Reading a Two-Helix Binder Against a GntR-Family Regulator

The target is a putative GntR family transcriptional regulator from Actinomycetes; proteins of this family typically bind DNA to control genes. The binder is a 64-residue minibinder.

Target sequence: MVITLDPGSSVAPYEQIRDQVVEAIVGGALCAGARLPTVRQLAGDLGLAVNTVAKAYKRLEAEGHVATRGRHGTVVLPRRVVSRDESAGGDLTAGGASSEAGDEVCAAAEELVRAARRHGLDLSETIGLLRQSW

Starting binder sequence: SNVEGLSSESLRALIRAFRKLRRAYRRLAAANRGSRRIFRGAVMRANVALRVIRKLERILRAQQ

Structure prediction before any mutation:
Amino acid sequence: MVITLDPGSSVAPYEQIRDQVVEAIVGGALCAGARLPTVRQLAGDLGLAVNTVAKAYKRLEAEGHVATRGRHGTVVLPRRVVSRDESAGGDLTAGGASSEAGDEVCAAAEELVRAARRHGLDLSETIGLLRQSW
Amino acid sequence: SNVEGLSSESLRALIRAFRKLRRAYRRLAAANRGSRRIFRGAVMRANVALRVIRKLERILRAQQ
């Protein structure tokens, strides 16, 4: 995952971070259980104040995309399943299609890694195949 | 990486796994036509998977 800031954008840096993390999750670049960089590490990488990155991570957590897991850091949550709408306004289908398709990508990627290992191709060799084909 | 040394059975298993990955990315693209960044990323990754499939198929044919 590569986060890039646009200093010319009207979108605040913390919102740019939030948007790019969500995009990476939806696009299968960050799967359930994946760890984000620490707040300090990402702040250093981007040249931002720690509090700016912390604000982005707090918003991601409040929106249900990630959770803080103590020593494991901030990790991507699996797709939420709401069993049914027992109150007005719940709509599982509005966001589910994108989330479901992202889950399918991540499941297929995990299956690919397992198949590669079973058949004598390690993770480094699998990544090499993808890069050579890019 | 040394995919040329894999057995034909292993190559077929990998081709199947990459085909599944490509189909998943194509579905992600279809579900996200309204998001330029997500759509383009999914299409690009589907195309990368297809190129890997074609490379593996060529290696498999060379073993036959």
């Amino acid at each position: 995952m590569v986060i890039t800031l646009d200093p010319g954008s009207s979108v605040a840096p913390y919102e740019q971070i939030r948007d790019q993390v969500v995009e990476a999750i939806v696009g299968g670049a960050l799967c359930a259980g994946a760890r984000l960089p620490t707040v300090r590490q990402l702040a250093g990488d981007l040249g931002l104040a720690v509090n700016t990155v912390a604000k982005a991570y707090k918003r991601l957590e409040a929106e249900g995309h990630v959770a803080t897991r103590g020593r494991h850091g901030t990790v991507v949550l699996p797709r939420r399943v709401v069993s049914r709408d027992e109150s007005a306004g719940g709509d599982l289908t509005a966001g589910g299609a994108s989330s479901e398709a992202g889950d399918e990508v991540c499941a297929a990627a995990e299956e690919l890694v397992r198949a590669a290992r079973r058949h004598g191709l390690d993770l480094s060799e699998t990544i090499g195949l993808l890069r050579q084909s890019w | 990486s040394n995919v040329e040394g894999l057995s034909s059975e292993s190559l077929r298993a990998l081709i199947r796994a990459f085909r599944k990955l490509r189909r998943a990315y194509r579905r992600l693209a279809a579900a996200n036509r309204g998001s330029r960044r997500i759509f383009r990323g999914a299409v690009m990754r589907a195309n990368v998977a297809l190129r890997v499939i074609r490379k593996l198929e060529r290696i498999l044919r060379a073993q036959q």

Structures and binding changes alike are a computational model's predictions, not observations.

The binder lays two helices across the target. In the starting model, helix 1 does most of the work. Its L14, F18, L21 and L28 rest on a greasy strip that includes the target's A115, L112, A108, A109 and V105. At the edges, binder K20 and R27 pair with target E111 and E104. Binder N32, near the end of helix 1, hydrogen-bonds to target S98. Helix 2 adds R37 and I38 beside target E23, and V48 against L130. Ahead of helix 1, V3 in the binder's opening loop touches L121.

Each variant below carries one mutation in the binder and is compared with the reference, the best design so far. The first reference is the starting binder.

1. Binder R37, at the start of helix 2, lies along target E23 and forms a salt bridge with it. Is R37L likely to make the binder stickier toward the target? No, predicted stickiness is likely unchanged, so the reference stays. L37 gives up the charge pairing and rests on M1, V2 and Q20 instead. The new nonpolar contacts may offset the lost salt bridge.

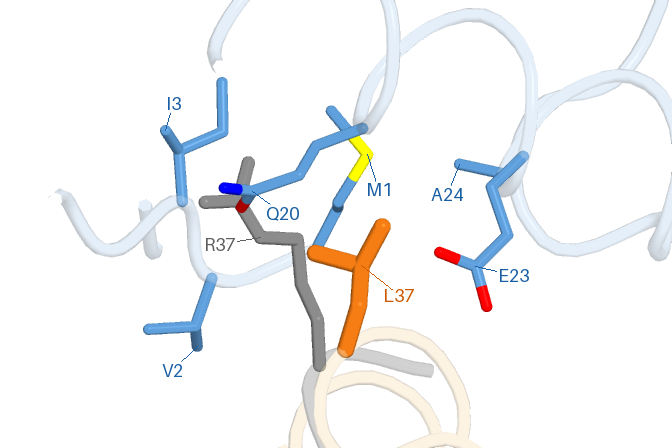
Close-up of R37L, with the old side chain gray, the new one orange, and target residues including M1, V2, Q20 and E23 blue. Dashes in these pictures mark polar contacts in a single prediction; only those that persist from model to model count as bonds in the text.

2. K55 sits in the second half of helix 2 and has no lasting contact with the target in this reference. Up, down, or flat: predicted binding after K55R? Flat, and the reference is kept. R55 makes no lasting contact either. One positive side chain replaces another, so little in the interface would be expected to change.

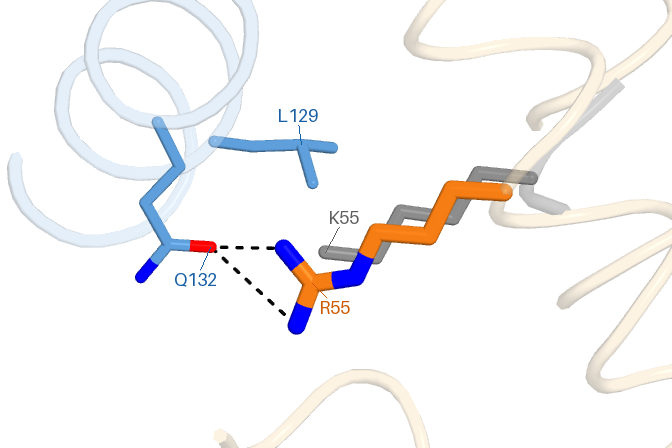
Close-up of K55R, with target residues L129 and Q132.

3. E57, also on helix 2, makes no steady contact with the target. Determine whether predicted binding rises after E57Q. No, it stays flat, and the reference is unchanged. Q57 removes a negative charge but touches nothing on the target. That distance is the likely reason the swap has no visible effect.

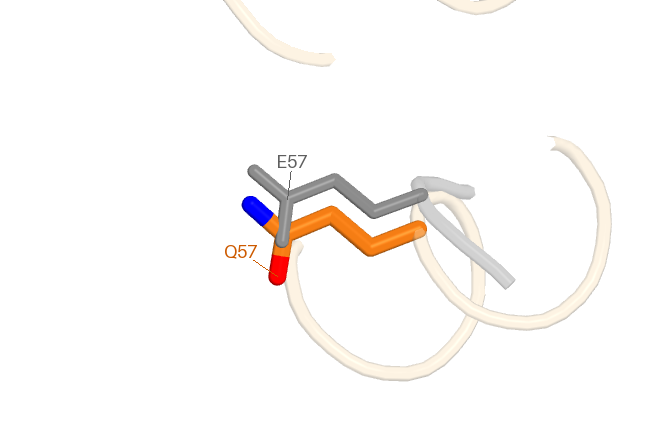
Close-up of E57Q, where no target residue is close enough to be drawn.

4. N32, near the end of helix 1, hydrogen-bonds to target S98. Estimate whether N32F improves, impairs, or maintains binding. It likely improves binding, by a plain margin in the prediction, and N32F is carried forward in the new reference. F32 drops the hydrogen bond and lies against V26 and S99, while binder F18 also reaches L129. A large aromatic ring probably suits the nonpolar V26 better than a polar side chain does.

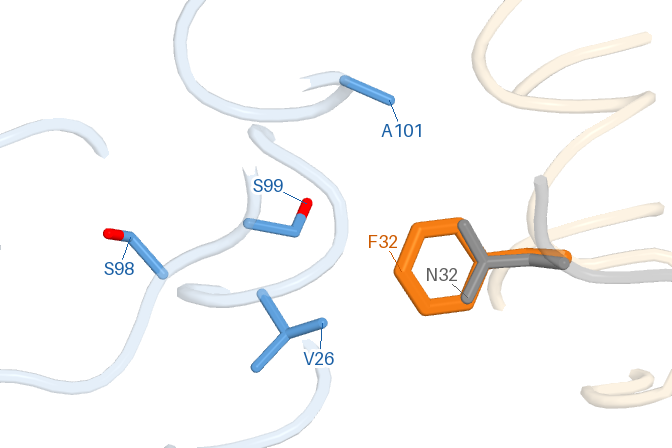
Close-up of N32F, with target residues V26, S98, S99 and A101.

5. With F32 in place, K55 now touches target L129 and hydrogen-bonds to Q132. Would the binder bind better or worse after K55R? Neither; predicted binding should be similar, and the reference stays. R55 keeps both contacts. Both side chains are long and positively charged, which probably makes them interchangeable here.

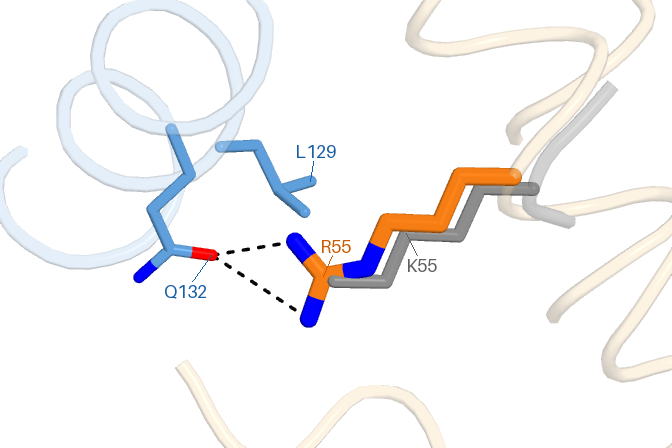
Close-up of K55R in the F32 background, with target residues L129 and Q132.

6. V52, midway along helix 2, rests on target L129 and L130. Is V52W likely to make the binder stickier toward the target? No, the prediction is likely unchanged, and V52 remains in the reference. W52 moves to L121 and L123 and hydrogen-bonds to T126. Nearby, F18 gives up L129 and L130 for L123, and L14 shifts from A116 to A115 and L121. The larger ring gains contacts but displaces others, which may be why the sum is level.

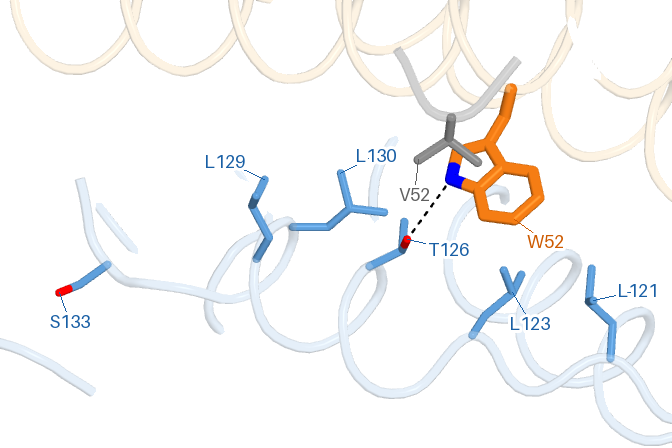
Close-up of V52W, with target residues L121, L123, T126, L129, L130 and S133.

7. L14, in the first half of helix 1, sits against target A116. Up, down, or flat: predicted binding after L14A? Down, by a large margin, so L14 is retained. The model no longer settles on a trustworthy placement for the binder, so the new contacts cannot be read. Alanine's much smaller side chain probably leaves too little nonpolar surface here.

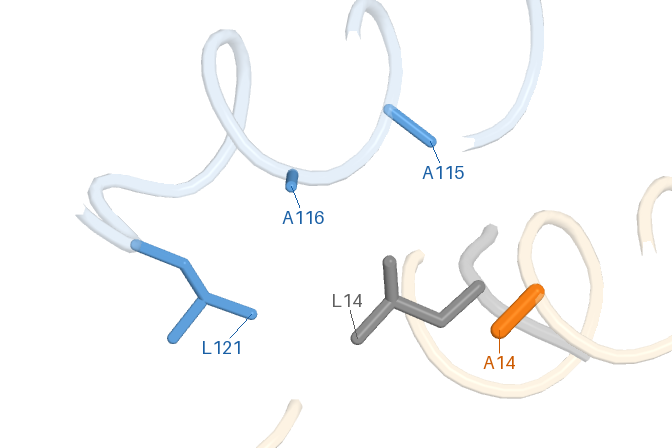
Close-up of L14A, with target residues A115, A116 and L121.

8. A24, on helix 1, fits against target E104 and V105. Determine whether predicted binding rises after A24R. No, it falls heavily, and A24 stays in the reference. Yet R24 keeps both contacts, adds A108 and forms a salt bridge with E104. The contact list alone doesn't explain the loss; the likeliest reason is that a long side chain is too bulky where alanine fits closely.

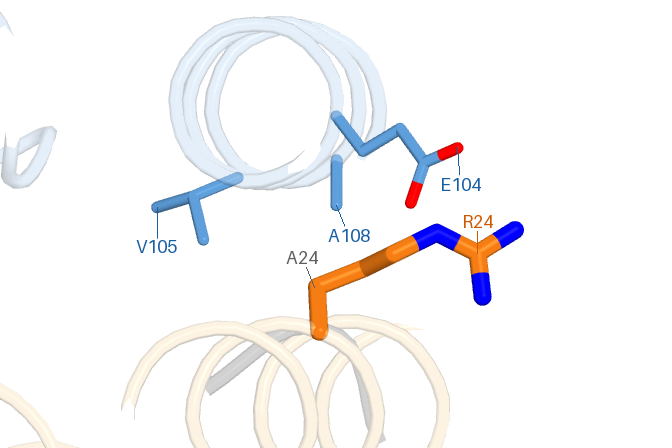
Close-up of A24R, with target residues E104, V105 and A108.

9. L14 comes up again, still resting on target A116. Estimate whether L14Y improves, impairs, or maintains binding. It likely impairs binding, a plain predicted drop, and L14 is kept. Y14 touches A115, A116, H119 and L121 and hydrogen-bonds to the backbone of A116 and L121. Meanwhile F18 loses L129, I38 loses G27 and V52 loses L130. The bulkier ring may gain its own contacts at its neighbors' expense.

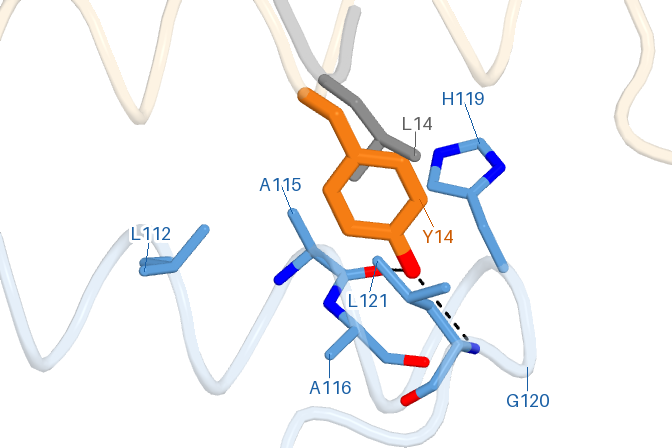
Close-up of L14Y, with target residues including A115, A116, H119 and L121.

10. N2, in the loop before helix 1, touches target E125 and hydrogen-bonds to it. Would the binder bind better or worse after N2M? Neither; it should be similar by prediction, and N2 stays. M2 loses the hydrogen bond but rests on both L121 and E125. Added nonpolar contact may make up for the lost polar one.

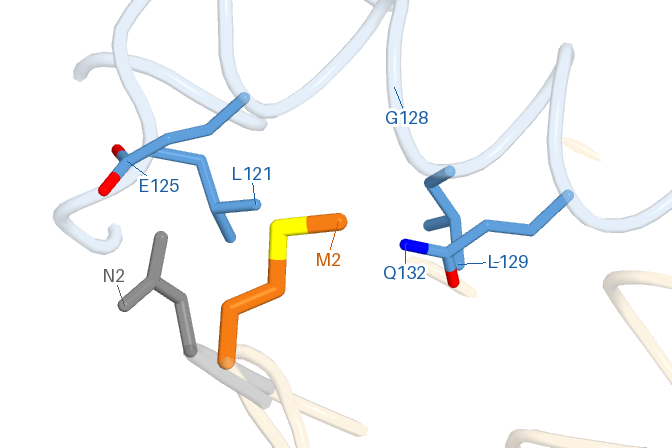
Close-up of N2M, with target residues including L121, E125 and L129.

11. M44, in the first half of helix 2, leans on target W134. Is M44I likely to make the binder stickier toward the target? No, the predicted effect is likely nil, and the reference stands. I44 still meets W134, and binder R45 now touches it as well. Both side chains are nonpolar and of similar size, so either probably serves.

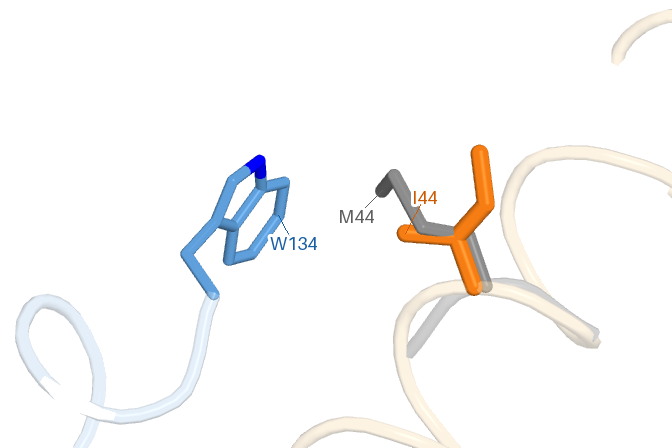
Close-up of M44I, with target residue W134.

12. In the current reference, R37 hydrogen-bonds to target T4, lies along Q20 and forms a salt bridge with E23. Up, down, or flat: predicted binding after R37I? Down, plainly, so R37 is kept. I37 retains only Q20. Losing the polar and charged contacts may contribute, but R37L also lost the salt bridge in the starting binder without a predicted penalty, so the charge alone doesn't settle the matter.

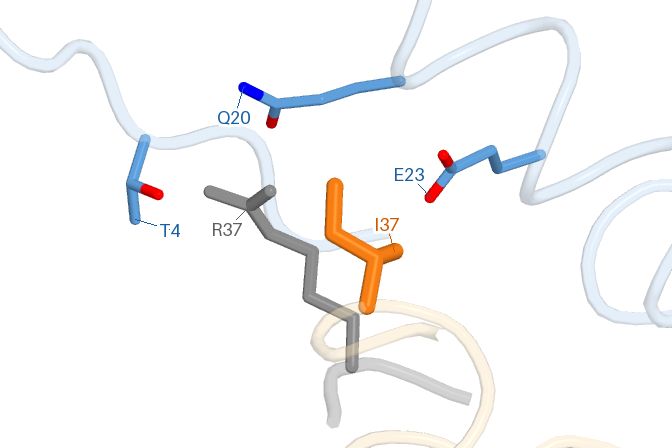
Close-up of R37I, with target residues T4, Q20 and E23.

13. F32, the residue carried forward earlier, lies against target V26 and S99. Determine whether predicted binding rises after F32L. No, it falls by a large margin, and F32 stays. L32 meets S98 instead, and I38 loses its contact with G27. Leucine is nonpolar too, so greasiness alone isn't enough; the broader aromatic ring probably covers V26 in a way leucine does not. The size of the drop is more than these few contacts explain.

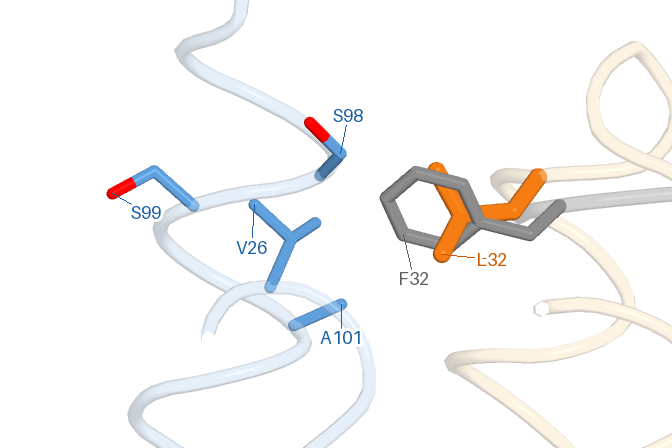
Close-up of F32L, with target residues V26, S98, S99 and A101.

14. Y25, on helix 1, rests on target V105. Estimate whether Y25N improves, impairs, or maintains binding. It likely improves binding, again by a plain predicted margin, and the new reference carries Y25N alongside N32F. N25 still touches V105, R45 gains a hydrogen bond to the backbone of G27, and V52 loses L130. A smaller side chain may ease the fit, but these contacts don't firmly account for the gain.

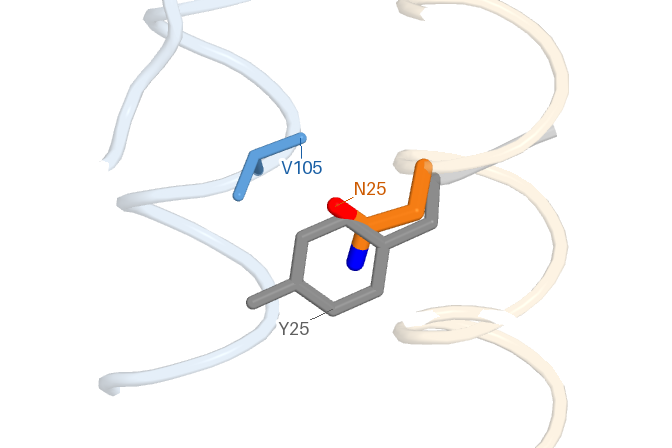
Close-up of Y25N, with target residue V105.

15. L21, in the middle of helix 1, sits on target A108 and A109. Would the binder bind better or worse after L21I? Worse, apparently, by a plain predicted margin, so L21 remains. I21 keeps both alanines and adds L112, while V48 loses S133. Isoleucine is as nonpolar as leucine, so the difference probably lies in shape; the contacts don't show exactly how.

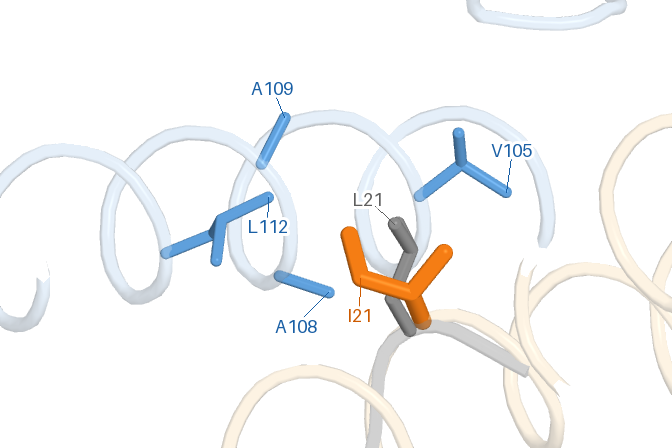
Close-up of L21I, with target residues V105, A108, A109 and L112.

16. L6, in the loop before helix 1, covers target L121. Is L6S likely to make the binder stickier toward the target? No, it is likely less sticky in the prediction, a plain loss, and L6 stays. S6 has no steady contact. L14 picks up L121, but K55 lets go of L129. A small polar side chain probably cannot replace leucine's nonpolar cover.

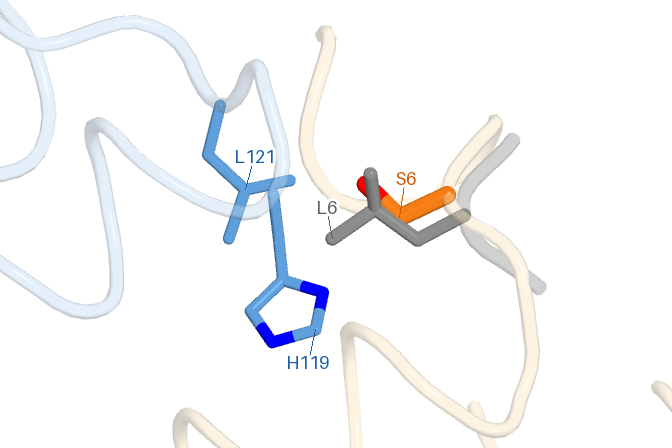
Close-up of L6S, with target residues H119 and L121.

17. N2 hydrogen-bonds to target E125, as before. Up, down, or flat: predicted binding after N2K? Flat, and N2 is kept. K2 forms a salt bridge with E125 and also touches L121; V52 regains L130, while V48 loses S133. Opposite charges attract, but any benefit at this edge is probably small or offset elsewhere.

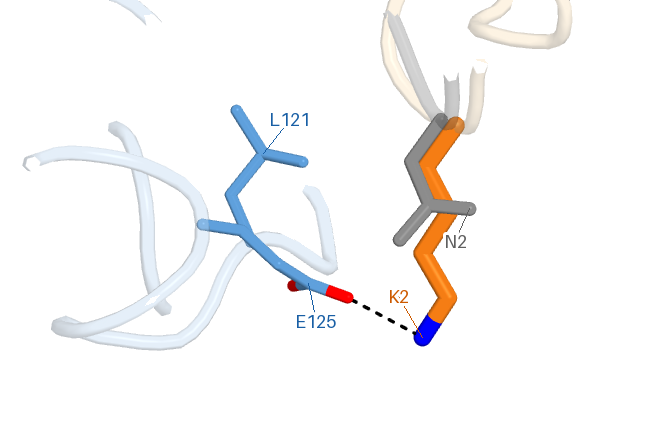
Close-up of N2K, with target residues L121 and E125.

18. L14 still rests on target A116. Determine whether predicted binding rises after L14V. No, it stays flat, and L14 is retained. V14 contacts L121 instead, though N2 loses E125 and F18 loses L130. Valine is smaller than leucine but still branched and nonpolar, which may be enough here, where alanine is not.

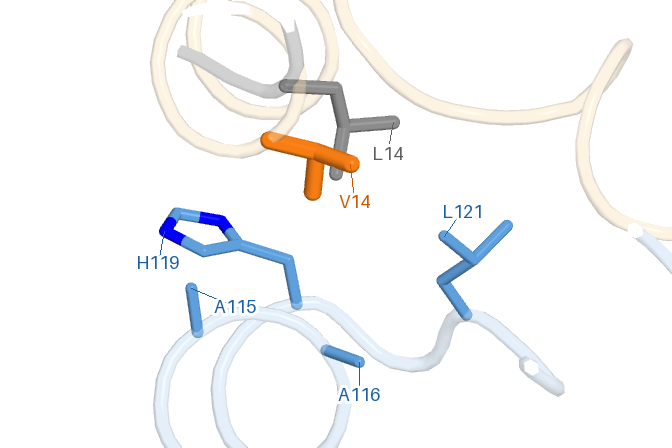
Close-up of L14V, with target residues A115, A116, H119 and L121.

19. L21 again covers target A108 and A109. Estimate whether L21E improves, impairs, or maintains binding. It likely impairs binding, with a large predicted drop, and the reference keeps L21. The model finds no dependable placement for this variant, so its contacts can't be interpreted. A negative charge facing a nonpolar patch is the likely problem.

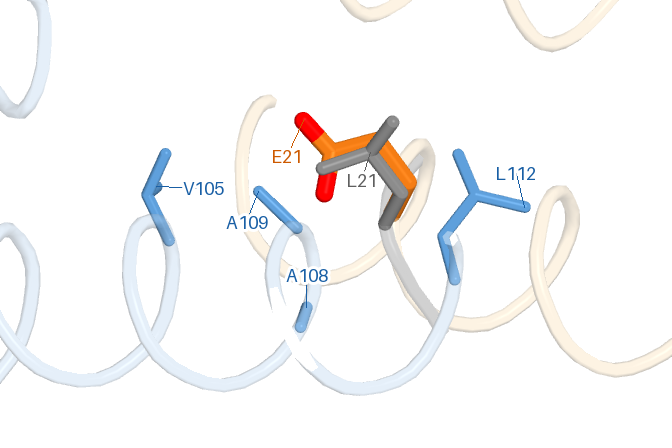
Close-up of L21E, laid onto the earlier design's pose, with target residues V105, A108, A109 and L112.

The best design overall is the starting binder with N32F and Y25N, predicted to bind far better than the start.

Final binder sequence: SNVEGLSSESLRALIRAFRKLRRANRRLAAAFRGSRRIFRGAVMRANVALRVIRKLERILRAQQ

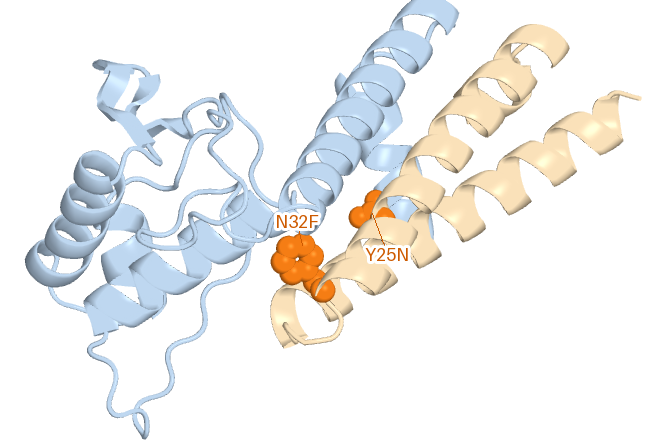
The whole final complex, with the target pale blue, the binder pale orange, and the side chains that differ from the start shown as orange spheres.

What does this target want from a binder? The predictions favor a helix with a nonpolar face along A108, A109, L112 and A116. At position 21, keep leucine: isoleucine is predicted to weaken binding and glutamate to do so severely. At 14, leucine or valine serves, while alanine is too small and tyrosine also costs binding. At 24, keep alanine beside E104 and V105, since arginine is heavily penalized despite its salt bridge.

Near V26, position 32 favors phenylalanine over both asparagine and leucine. At 25, asparagine is favored over tyrosine, for reasons the contacts leave open. In the opening loop, L6 should stay nonpolar to cover L121, whereas position 2 tolerates asparagine, methionine or lysine near E125.

On helix 2, arginine at 37 is the safer choice beside T4, Q20 and E23, though leucine was neutral in the starting binder. Positions 44, 52 and 55 accept the swaps tried. The charge pairs from K20 to E111 and R27 to E104 appear in the final model, but no variant tests them. Above all, avoid trading a close nonpolar fit for extra contacts or charge: a longer contact list doesn't by itself predict stronger binding.